User: The target is a polyketide cyclase from Actinomycetes.

Target sequence: MLSAERTVTINRPLHEVFAFVADKENDPRWRPGVAEIERVSGEGAGAKYRQVMKGPGGRPIPADFEITNYDPGKRLAFRATAGPVRPEGGFDFVEEGGATRVTFKLDAELKGMKKLMAPMVGKSMRNEVESLDRLKQILETG

Starting minibinder sequence: MKYLGLDLDSEIFEVIFYDEEEKKEEPKVEITEEDAKELLEALIKNKGKFIMEDEYGYKLLVEIKDGKLYIEILPQ

Predicted complex (target, then binder):
Amino acid sequence: MLSAERTVTINRPLHEVFAFVADKENDPRWRPGVAEIERVSGEGAGAKYRQVMKGPGGRPIPADFEITNYDPGKRLAFRATAGPVRPEGGFDFVEEGGATRVTFKLDAELKGMKKLMAPMVGKSMRNEVESLDRLKQILETG
Amino acid sequence: MKYLGLDLDSEIFEVIFYDEEEKKEEPKVEITEEDAKELLEALIKNKGKFIMEDEYGYKLLVEIKDGKLYIEILPQ
């Protein structure tokens, strides 16, 4: 099991932070690895997204996902439904005196010889959770 | 016995991954004896370069080059 996690405090009200993150079509603004993203069905829990990630050399990698938990003001979770690596993850939100503490966590399992990809996958996952720094920057300046 | 960076006499098989983008070796990866045998057999049979298909139908290029292991996800 590979894991990555990052926590930031964003100096914005929780409802604003949650609304921005839950609108996953915002993701290219703060997740630099996203090439394309589109909601294709549903709302809230069960919503499905088509996503294309930027791979090595700019190669597109399918990374569709489904929202598995949608709890405004608390948690937004998802699982990958396409691609060679299928992580699960989520965001936890906690109010801190008018600001918002956000934790972004990803988990992935690699089986068989795909375990040889662990360093590359782990690096990608760390880069993903570190994108919270860009989220903080965007929300605090907007 | 070592072959292509695998320690075949060990209870734990380690593979050293090279990160082309950072030009450095990544931490060692531990794999099972079964996985190590499969990797070794494929590399010997295919002279250091082969394509495997994962459980989802994605093709992975696996290559030993200059003593380093490379893995690339191929376009569908």
């Amino acid at each position: 099991m590979l894991s990555a996690e990052r926590t930031v405090t964003i100096n914005r009200p929780l409802h604003e932070v949650f609304a921005f993150v839950a609108d996953k079509e915002n993701d290219p603004r703060w997740r630099p690895g996203v090439a394309e993203i589109e909601r294709v069905s549903g709302e809230g829990a069960g919503a499905k997204y088509r996503q294309v990630m930027k791979g090595p050399g700019g190669r597109p990698i399918p990374a569709d996902f489904e929202i598995t938990n949608y709890d405004p003001g608390k948690r937004l979770a998802f699982r990958a439904t396409a691609g060679p690596v299928r992580p699960e993850g989520g965001f936890d939100f906690v109010e801190e005196g008018g600001a918002t503490r956000v934790t972004f966590k990803l988990d992935a399992e690699l089986k068989g010889m795909k375990k040889l990809m662990a360093p590359m996958v782990g690096k990608s996952m760390r880069n993903e959770v570190e994108s919270l720094d860009r989220l903080k920057q965007i929300l605090e300046t907007g | 016995m070592k072959y292509l960076g695998l320690d075949l006499d060990s209870e734990i098989f380690e593979v050293i991954f090279y990160d082309e983008e950072e030009k450095k070796e990544e931490p060692k990866v531990e794999i099972t004896e079964e996985d190590a045998k499969e990797l070794l057999e494929a590399l010997i049979k295919n002279k250091g370069k082969f394509i495997m298909e994962d459980e989802y139908g994605y093709k992975l290029l696996v290559e030993i080059k200059d003593g380093k292991l490379y893995i690339e996800i191929l376009p569908q």

All structures and binding outcomes here are computed rather than measured.

Does the Ile73Val candidate bind more tightly or more loosely than the starting design?

Advisor: Neither; it is predicted to bind about as well. The binder's Ile73, on strand 6, rests against target Pro84 and Met117 and makes a backbone hydrogen bond to Arg59. The model cannot place the valine candidate reliably, so contacts don't explain the tie. The starting design remains the running best.

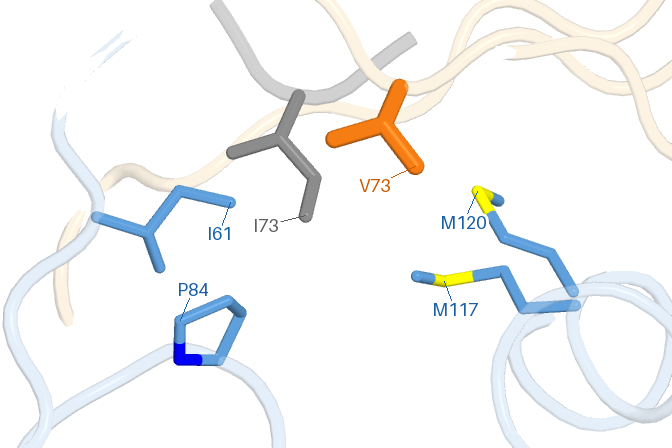
Ile73Val is laid onto the earlier design's pose, with the old side chain gray, the new one orange, and target Ile61, Pro84, Met117 and Met120 blue. Here and below, any dashes link polar atoms that lie close in one sampled model; the text follows the consensus of the predictions, so the two can differ.

User: Following Glu26Leu and Asp54Asn, how does the binder compare with the running best?

Advisor: It is predicted to bind far better. In a binder loop, Leu26 meets target Pro119 as the glutamate did, but offers the ring a nonpolar partner. On strand 4, Asn54 gives up the aspartate's salt bridge to target Lys114 and only grazes Met117 and Met120.

The whole binder also shifts. Its Phe17 trades target Met120 for Leu116, its Ile31 reaches target Lys115, and its Glu53 forms a salt bridge with target Arg59, while its Leu39 and Phe50 leave target Met113. The new seating may explain the gain, though neither swap can take the credit alone. Both carry forward in the running best.

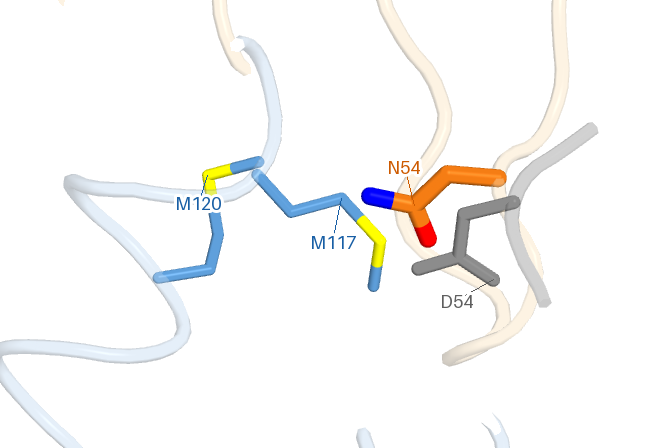
Asp54Asn is shown near target Met117 and Met120, with the old binder laid onto the new pose.

User: Tell me whether Glu53Tyr with Tyr58Val leaves binding better or worse.

Advisor: Far worse, by prediction. Binder Tyr53 loses the salt bridge to target Arg59 and finds no lasting partner. On strand 5, Val58 still touches target Pro56 and Met120, as the tyrosine does in the running best, but has less surface to offer. The binder's Ile73 also loses target Met120. Either swap could be responsible, and neither is kept.

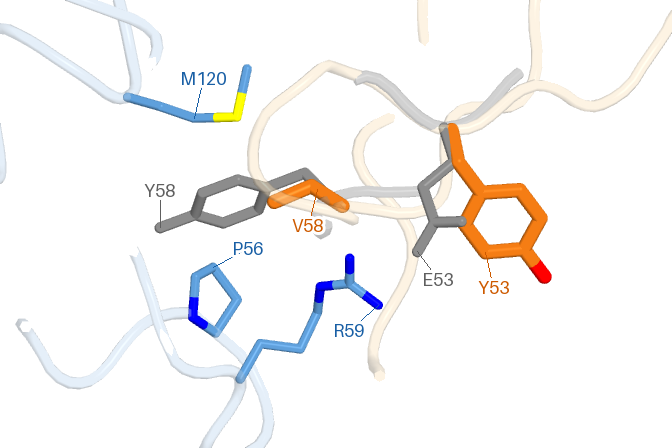
Tyr58Val and Glu53Tyr are shown with target Pro56, Arg59 and Met120.

User: Suppose someone swaps in Glu33Lys. Is that an upgrade?

Advisor: No, the prediction is more of a wash. Position 33, on the binder's helix, makes no sustained contact with the target as either residue, which probably explains why reversing its charge matters so little. The running best keeps Glu33.

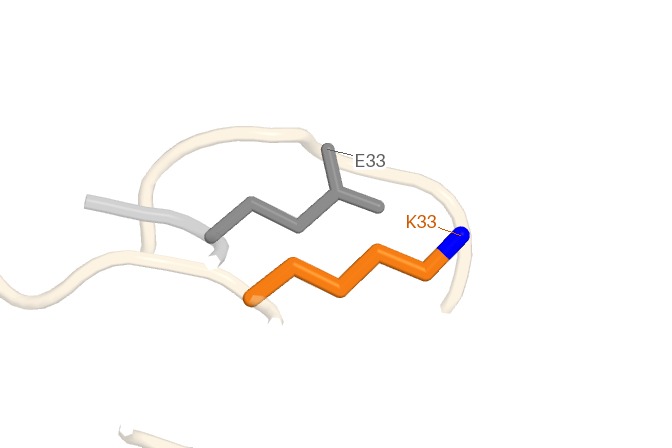
Glu33Lys is shown with no target residue close enough to be drawn.

User: What would you expect Glu22Tyr and Asp35Leu to do to binding strength?

Advisor: I would expect them to weaken it greatly. In the running best, loop residue Glu22 forms a salt bridge with target Lys123, and helix residue Asp35 sits against target Gly112. Tyrosine cannot supply that charge, and leucine may fit poorly against the glycine backbone. Both ideas are inferences, since this candidate's placement is uncertain. Neither swap is kept.

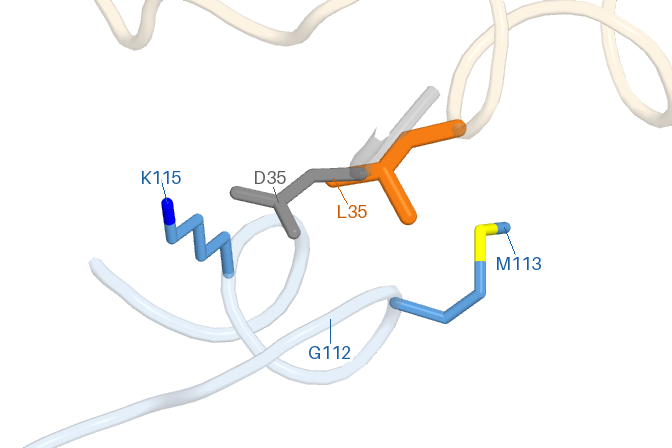
Asp35Leu is shown beside target Gly112, Met113 and Lys115.

User: Does the candidate with Glu22Arg and Gly57Ala bind more tightly or more loosely than the running best?

Advisor: Much more loosely, the model says. Binder Arg22 puts a positive charge where glutamate paired with target Lys123. Ala57 adds a methyl group on strand 5, where glycine just brushes target Pro56 and Arg59. Repulsion and crowding are both plausible, but there is no dependable structure to tell them apart. The running best stands.

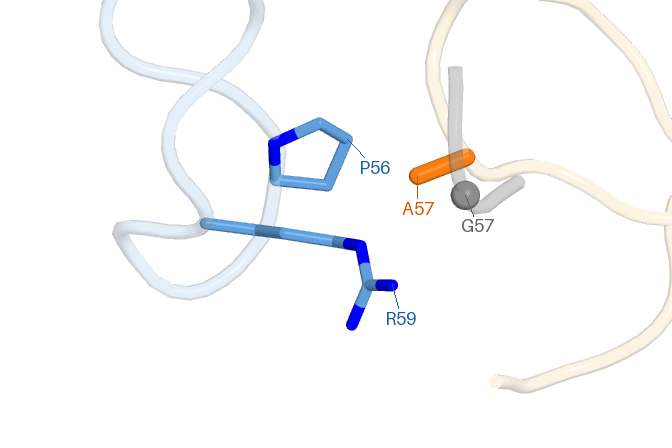
Gly57Ala is shown next to target Pro56 and Arg59.

User: After Glu53Asp and Tyr58Met, how does binding compare?

Advisor: It is computed to be far worse. Aspartate shortens the binder side chain that reaches target Arg59, and methionine replaces the ring lying against target Pro56 and Met120 with a flexible chain. The new contacts are unclear, and this pair alone cannot show which swap matters more. Both are dropped.

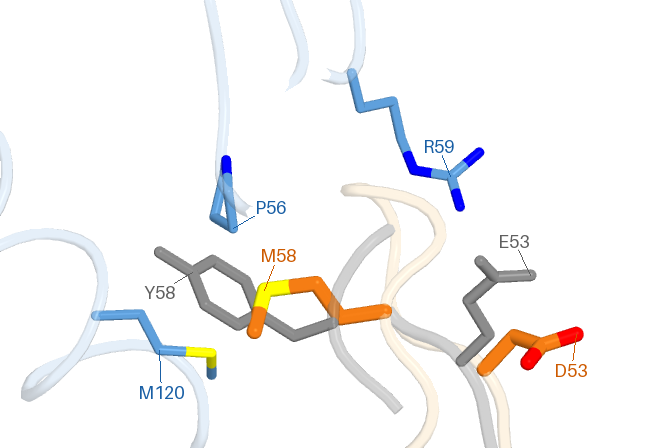
Tyr58Met and Glu53Asp appear with target Pro56, Arg59 and Met120.

User: Do Glu55Leu and Gly57Leu leave binding better or worse?

Advisor: Much worse, according to the prediction. The binder's loop residue Glu55 touches target Pro84 and forms a salt bridge with Lys114, which leucine cannot do. Its Leu57 brings bulk close to target Pro56 and Arg59, where glycine may be needed for room or backbone flexibility. No clear binding arrangement emerges to check this, and the running best is unchanged.

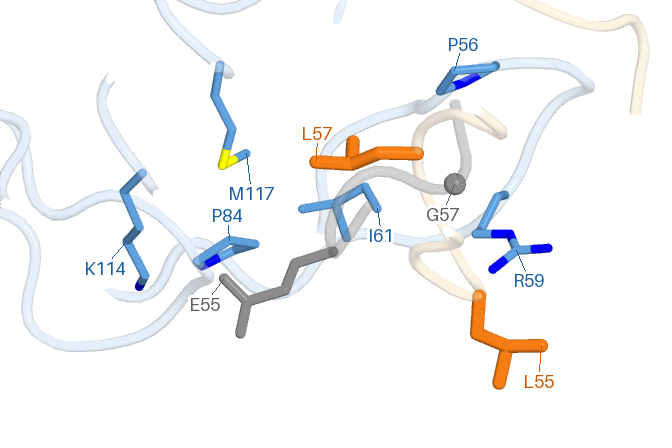
Gly57Leu and Glu55Leu are laid onto the earlier design's pose, near target Pro56, Arg59, Pro84 and Lys114.

User: Would swapping in Asn54Arg and Ile71Trp be an upgrade?

Advisor: No, a large predicted downgrade. Binder Asn54 only skims target Met117 and Met120, while Ile71, on strand 6, leans on target Leu116. Both replacements are much bigger, and arginine brings charge toward a nonpolar patch. They may not fit, although the modelled complex is too uncertain to show it. Neither carries forward.

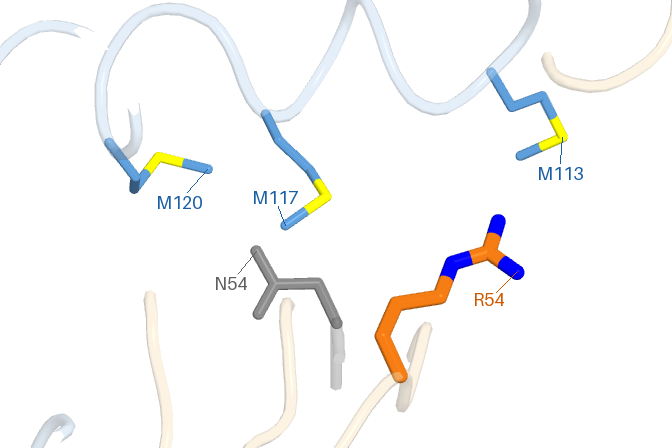
Asn54Arg is laid onto the earlier design's pose, beside target Met113, Met117 and Met120.

User: What, if anything, should Glu38Ile do to binding strength?

Advisor: Probably nothing, as the prediction is about level. Glutamate and isoleucine at this binder helix position both touch target Met113, so a more hydrophobic partner for that methionine seems to add little. Glu38 stays.

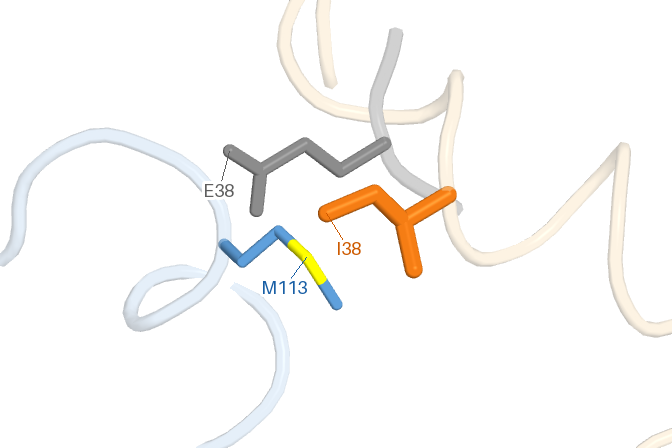
Glu38Ile is shown with target Met113.

User: Does the Tyr58Leu candidate bind more tightly or more loosely than the running best?

Advisor: It is predicted to bind far more loosely. This lone swap isolates the binder's Tyr58, which lies against target Pro56 and Met120. Aromatic rings often pair well with proline and methionine, and the result suggests that being hydrophobic is not enough here. Where leucine would sit is unresolved. The running best keeps its tyrosine.

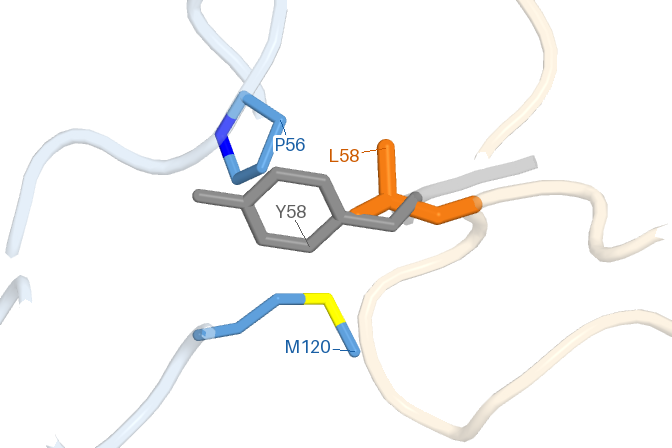
Tyr58Leu is shown with target Pro56 and Met120.

User: Following Glu53Asp alone, how does the binder compare?

Advisor: It binds comparably in the model. The shorter side chain loses the salt bridge to target Arg59, and binder Tyr56 exchanges target Ile61 for Met120. That bridge therefore looks dispensable, which points to Tyr58Met as the likelier cause of the drop when the two swaps come together. The running best retains Glu53.

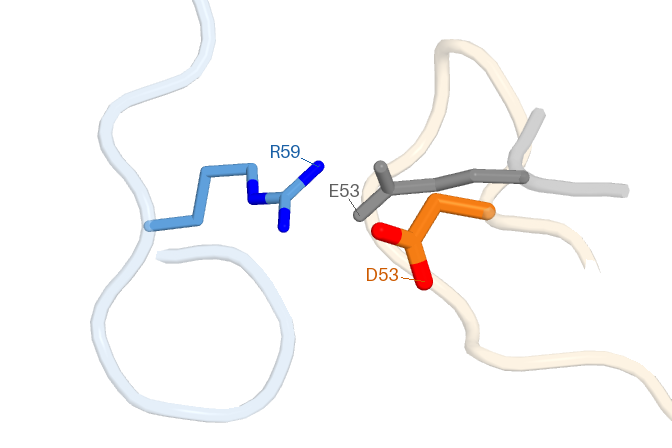
Glu53Asp is shown with target Arg59.

User: Tell me whether Asn54Tyr with Gly57Trp makes binding better or worse.

Advisor: Predicted binding is far worse. Binder Asn54 lightly touches target Met117 and Met120, and binder Gly57 does the same with target Pro56 and Arg59. Light contact need not mean there is room for a large ring, so crowding is a reasonable guess, though the candidate has no trustworthy placement. Both swaps are set aside.

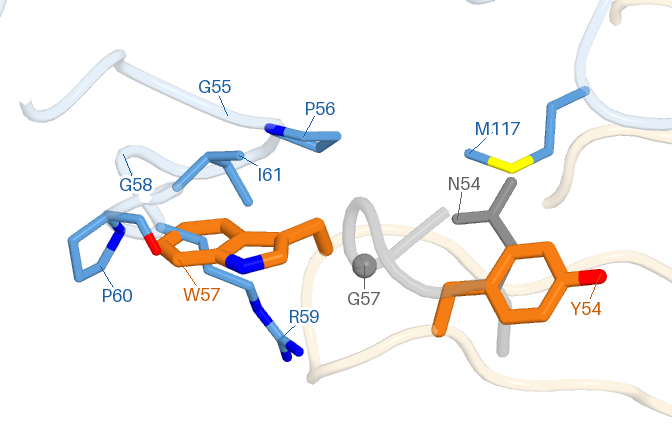
Asn54Tyr and Gly57Trp are laid onto the earlier design's pose, near target Pro56, Arg59, Ile61 and Met117.

User: Suppose Tyr58Met and Ile71Met go in together. Is that an upgrade?

Advisor: No, a steep downgrade in the prediction. Flexible methionines replace the binder's ring against target Pro56 and Met120 and its branched side chain against target Leu116. Their contacts cannot be read with confidence. Losing Tyr58 could be enough to explain the drop, so the effect of Ile71Met remains open. The running best holds.

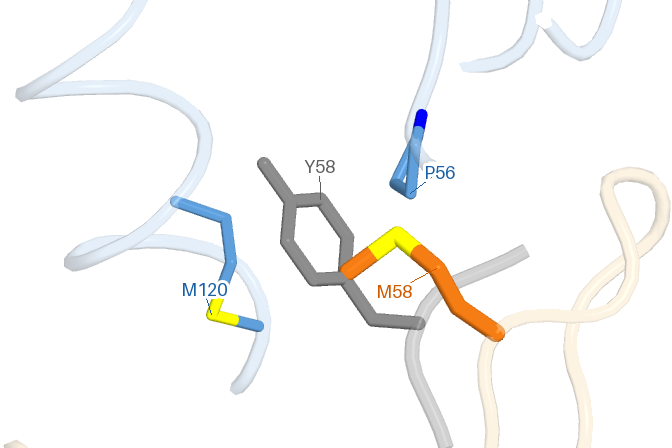
Tyr58Met is laid onto the earlier design's pose, beside target Pro56 and Met120.

User: What would you expect from Val29Trp and Gln76Leu?

Advisor: Much weaker predicted binding. The binder's Val29, on strand 3, meets target Pro119, and its terminal Gln76 meets target Pro56. Tryptophan may be too large to lie against the target helix, but the model settles on no reliable arrangement and the swaps cannot be separated. Neither is kept.

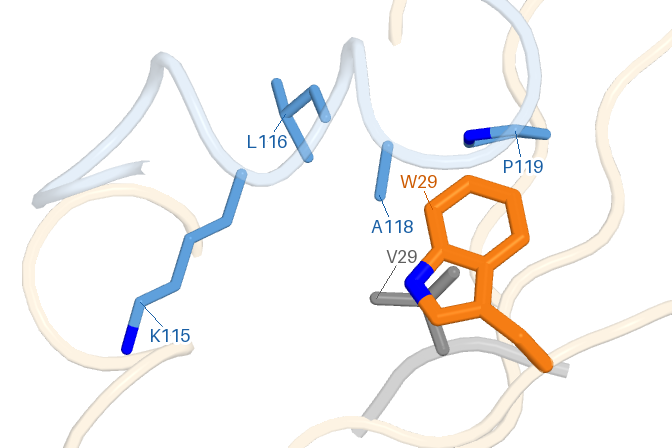
Val29Trp is shown with target Lys115, Leu116, Ala118 and Pro119.

User: Does the Tyr56Leu candidate bind more tightly or more loosely than the running best?

Advisor: Far more tightly, by prediction. In its binder loop, Tyr56 touches target Ile61, Pro84, Val85, Met117 and Val121, whereas leucine keeps only Pro84 and Met117. Elsewhere, binder Gln76 gains target Gly57, and binder Glu38 leaves target Met113. These contacts don't readily explain the gain. Leucine may fit this nonpolar patch with less strain, or avoid burying a hydroxyl group. This candidate becomes the running best.

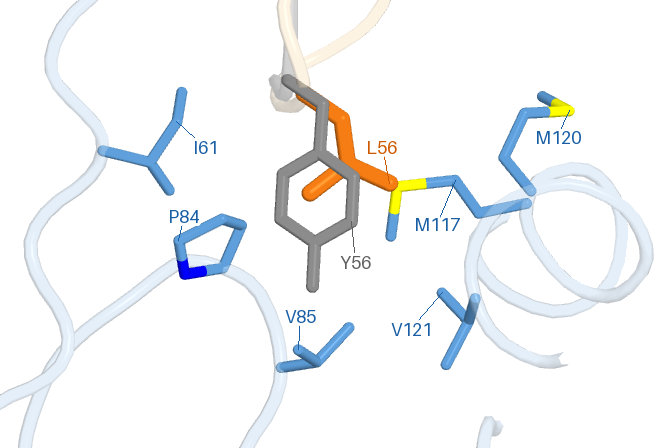
Tyr56Leu is shown among target Ile61, Pro84, Val85, Met117, Met120 and Val121.

User: Which design ranks best overall?

Advisor: The one carrying Glu26Leu, Asp54Asn and Tyr56Leu. It is predicted to bind far better than the start, and its interface is modelled with confidence.

Its sequence is: MKYLGLDLDSEIFEVIFYDEEEKKELPKVEITEEDAKELLEALIKNKGKFIMENELGYKLLVEIKDGKLYIEILPQ

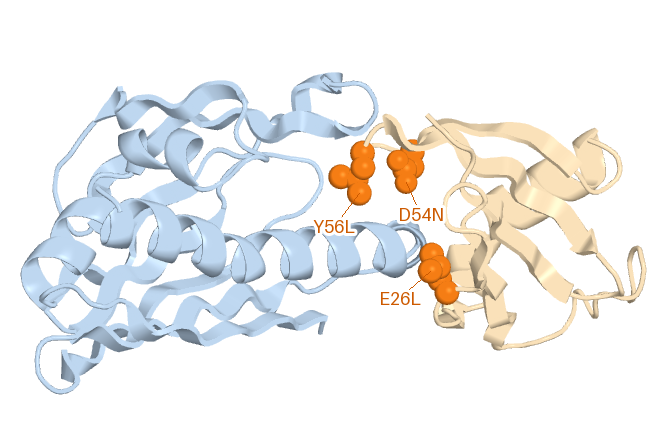
The final complex shows the target in pale blue and the binder in pale orange, with side chains that differ from the start as orange spheres.

User: What does this target want from a binder?

Advisor: The predictions favor a nonpolar face against the target helix bearing Leu116, Met117, Pro119 and Met120. The binder supplies it through Val15, Phe17, Leu26, Val29, Ile31, Ile71 and Ile73. The clearest preferences come from single swaps: leucine over tyrosine at binder position 56, against target Pro84 and Met117, and tyrosine over leucine at binder position 58, against target Pro56 and Met120. The binder's Leu26 and neutral Asn54 are favored as a pair.

Around that face, the best design pairs its acidic Glu22 and Glu55 with target Lys123 and Lys114, respectively. Candidates lacking either fare badly in the predictions, though each carries a second swap. The salt bridge from binder Glu53 to target Arg59 appears optional, and the swaps at binder positions 33 and 38 change little.

Above all, the predictions argue against replacing the binder's Tyr58. More tentatively, since the evidence comes from paired swaps, they favor keeping its Gly57 and avoiding bulky side chains at its positions 29, 54 and 71.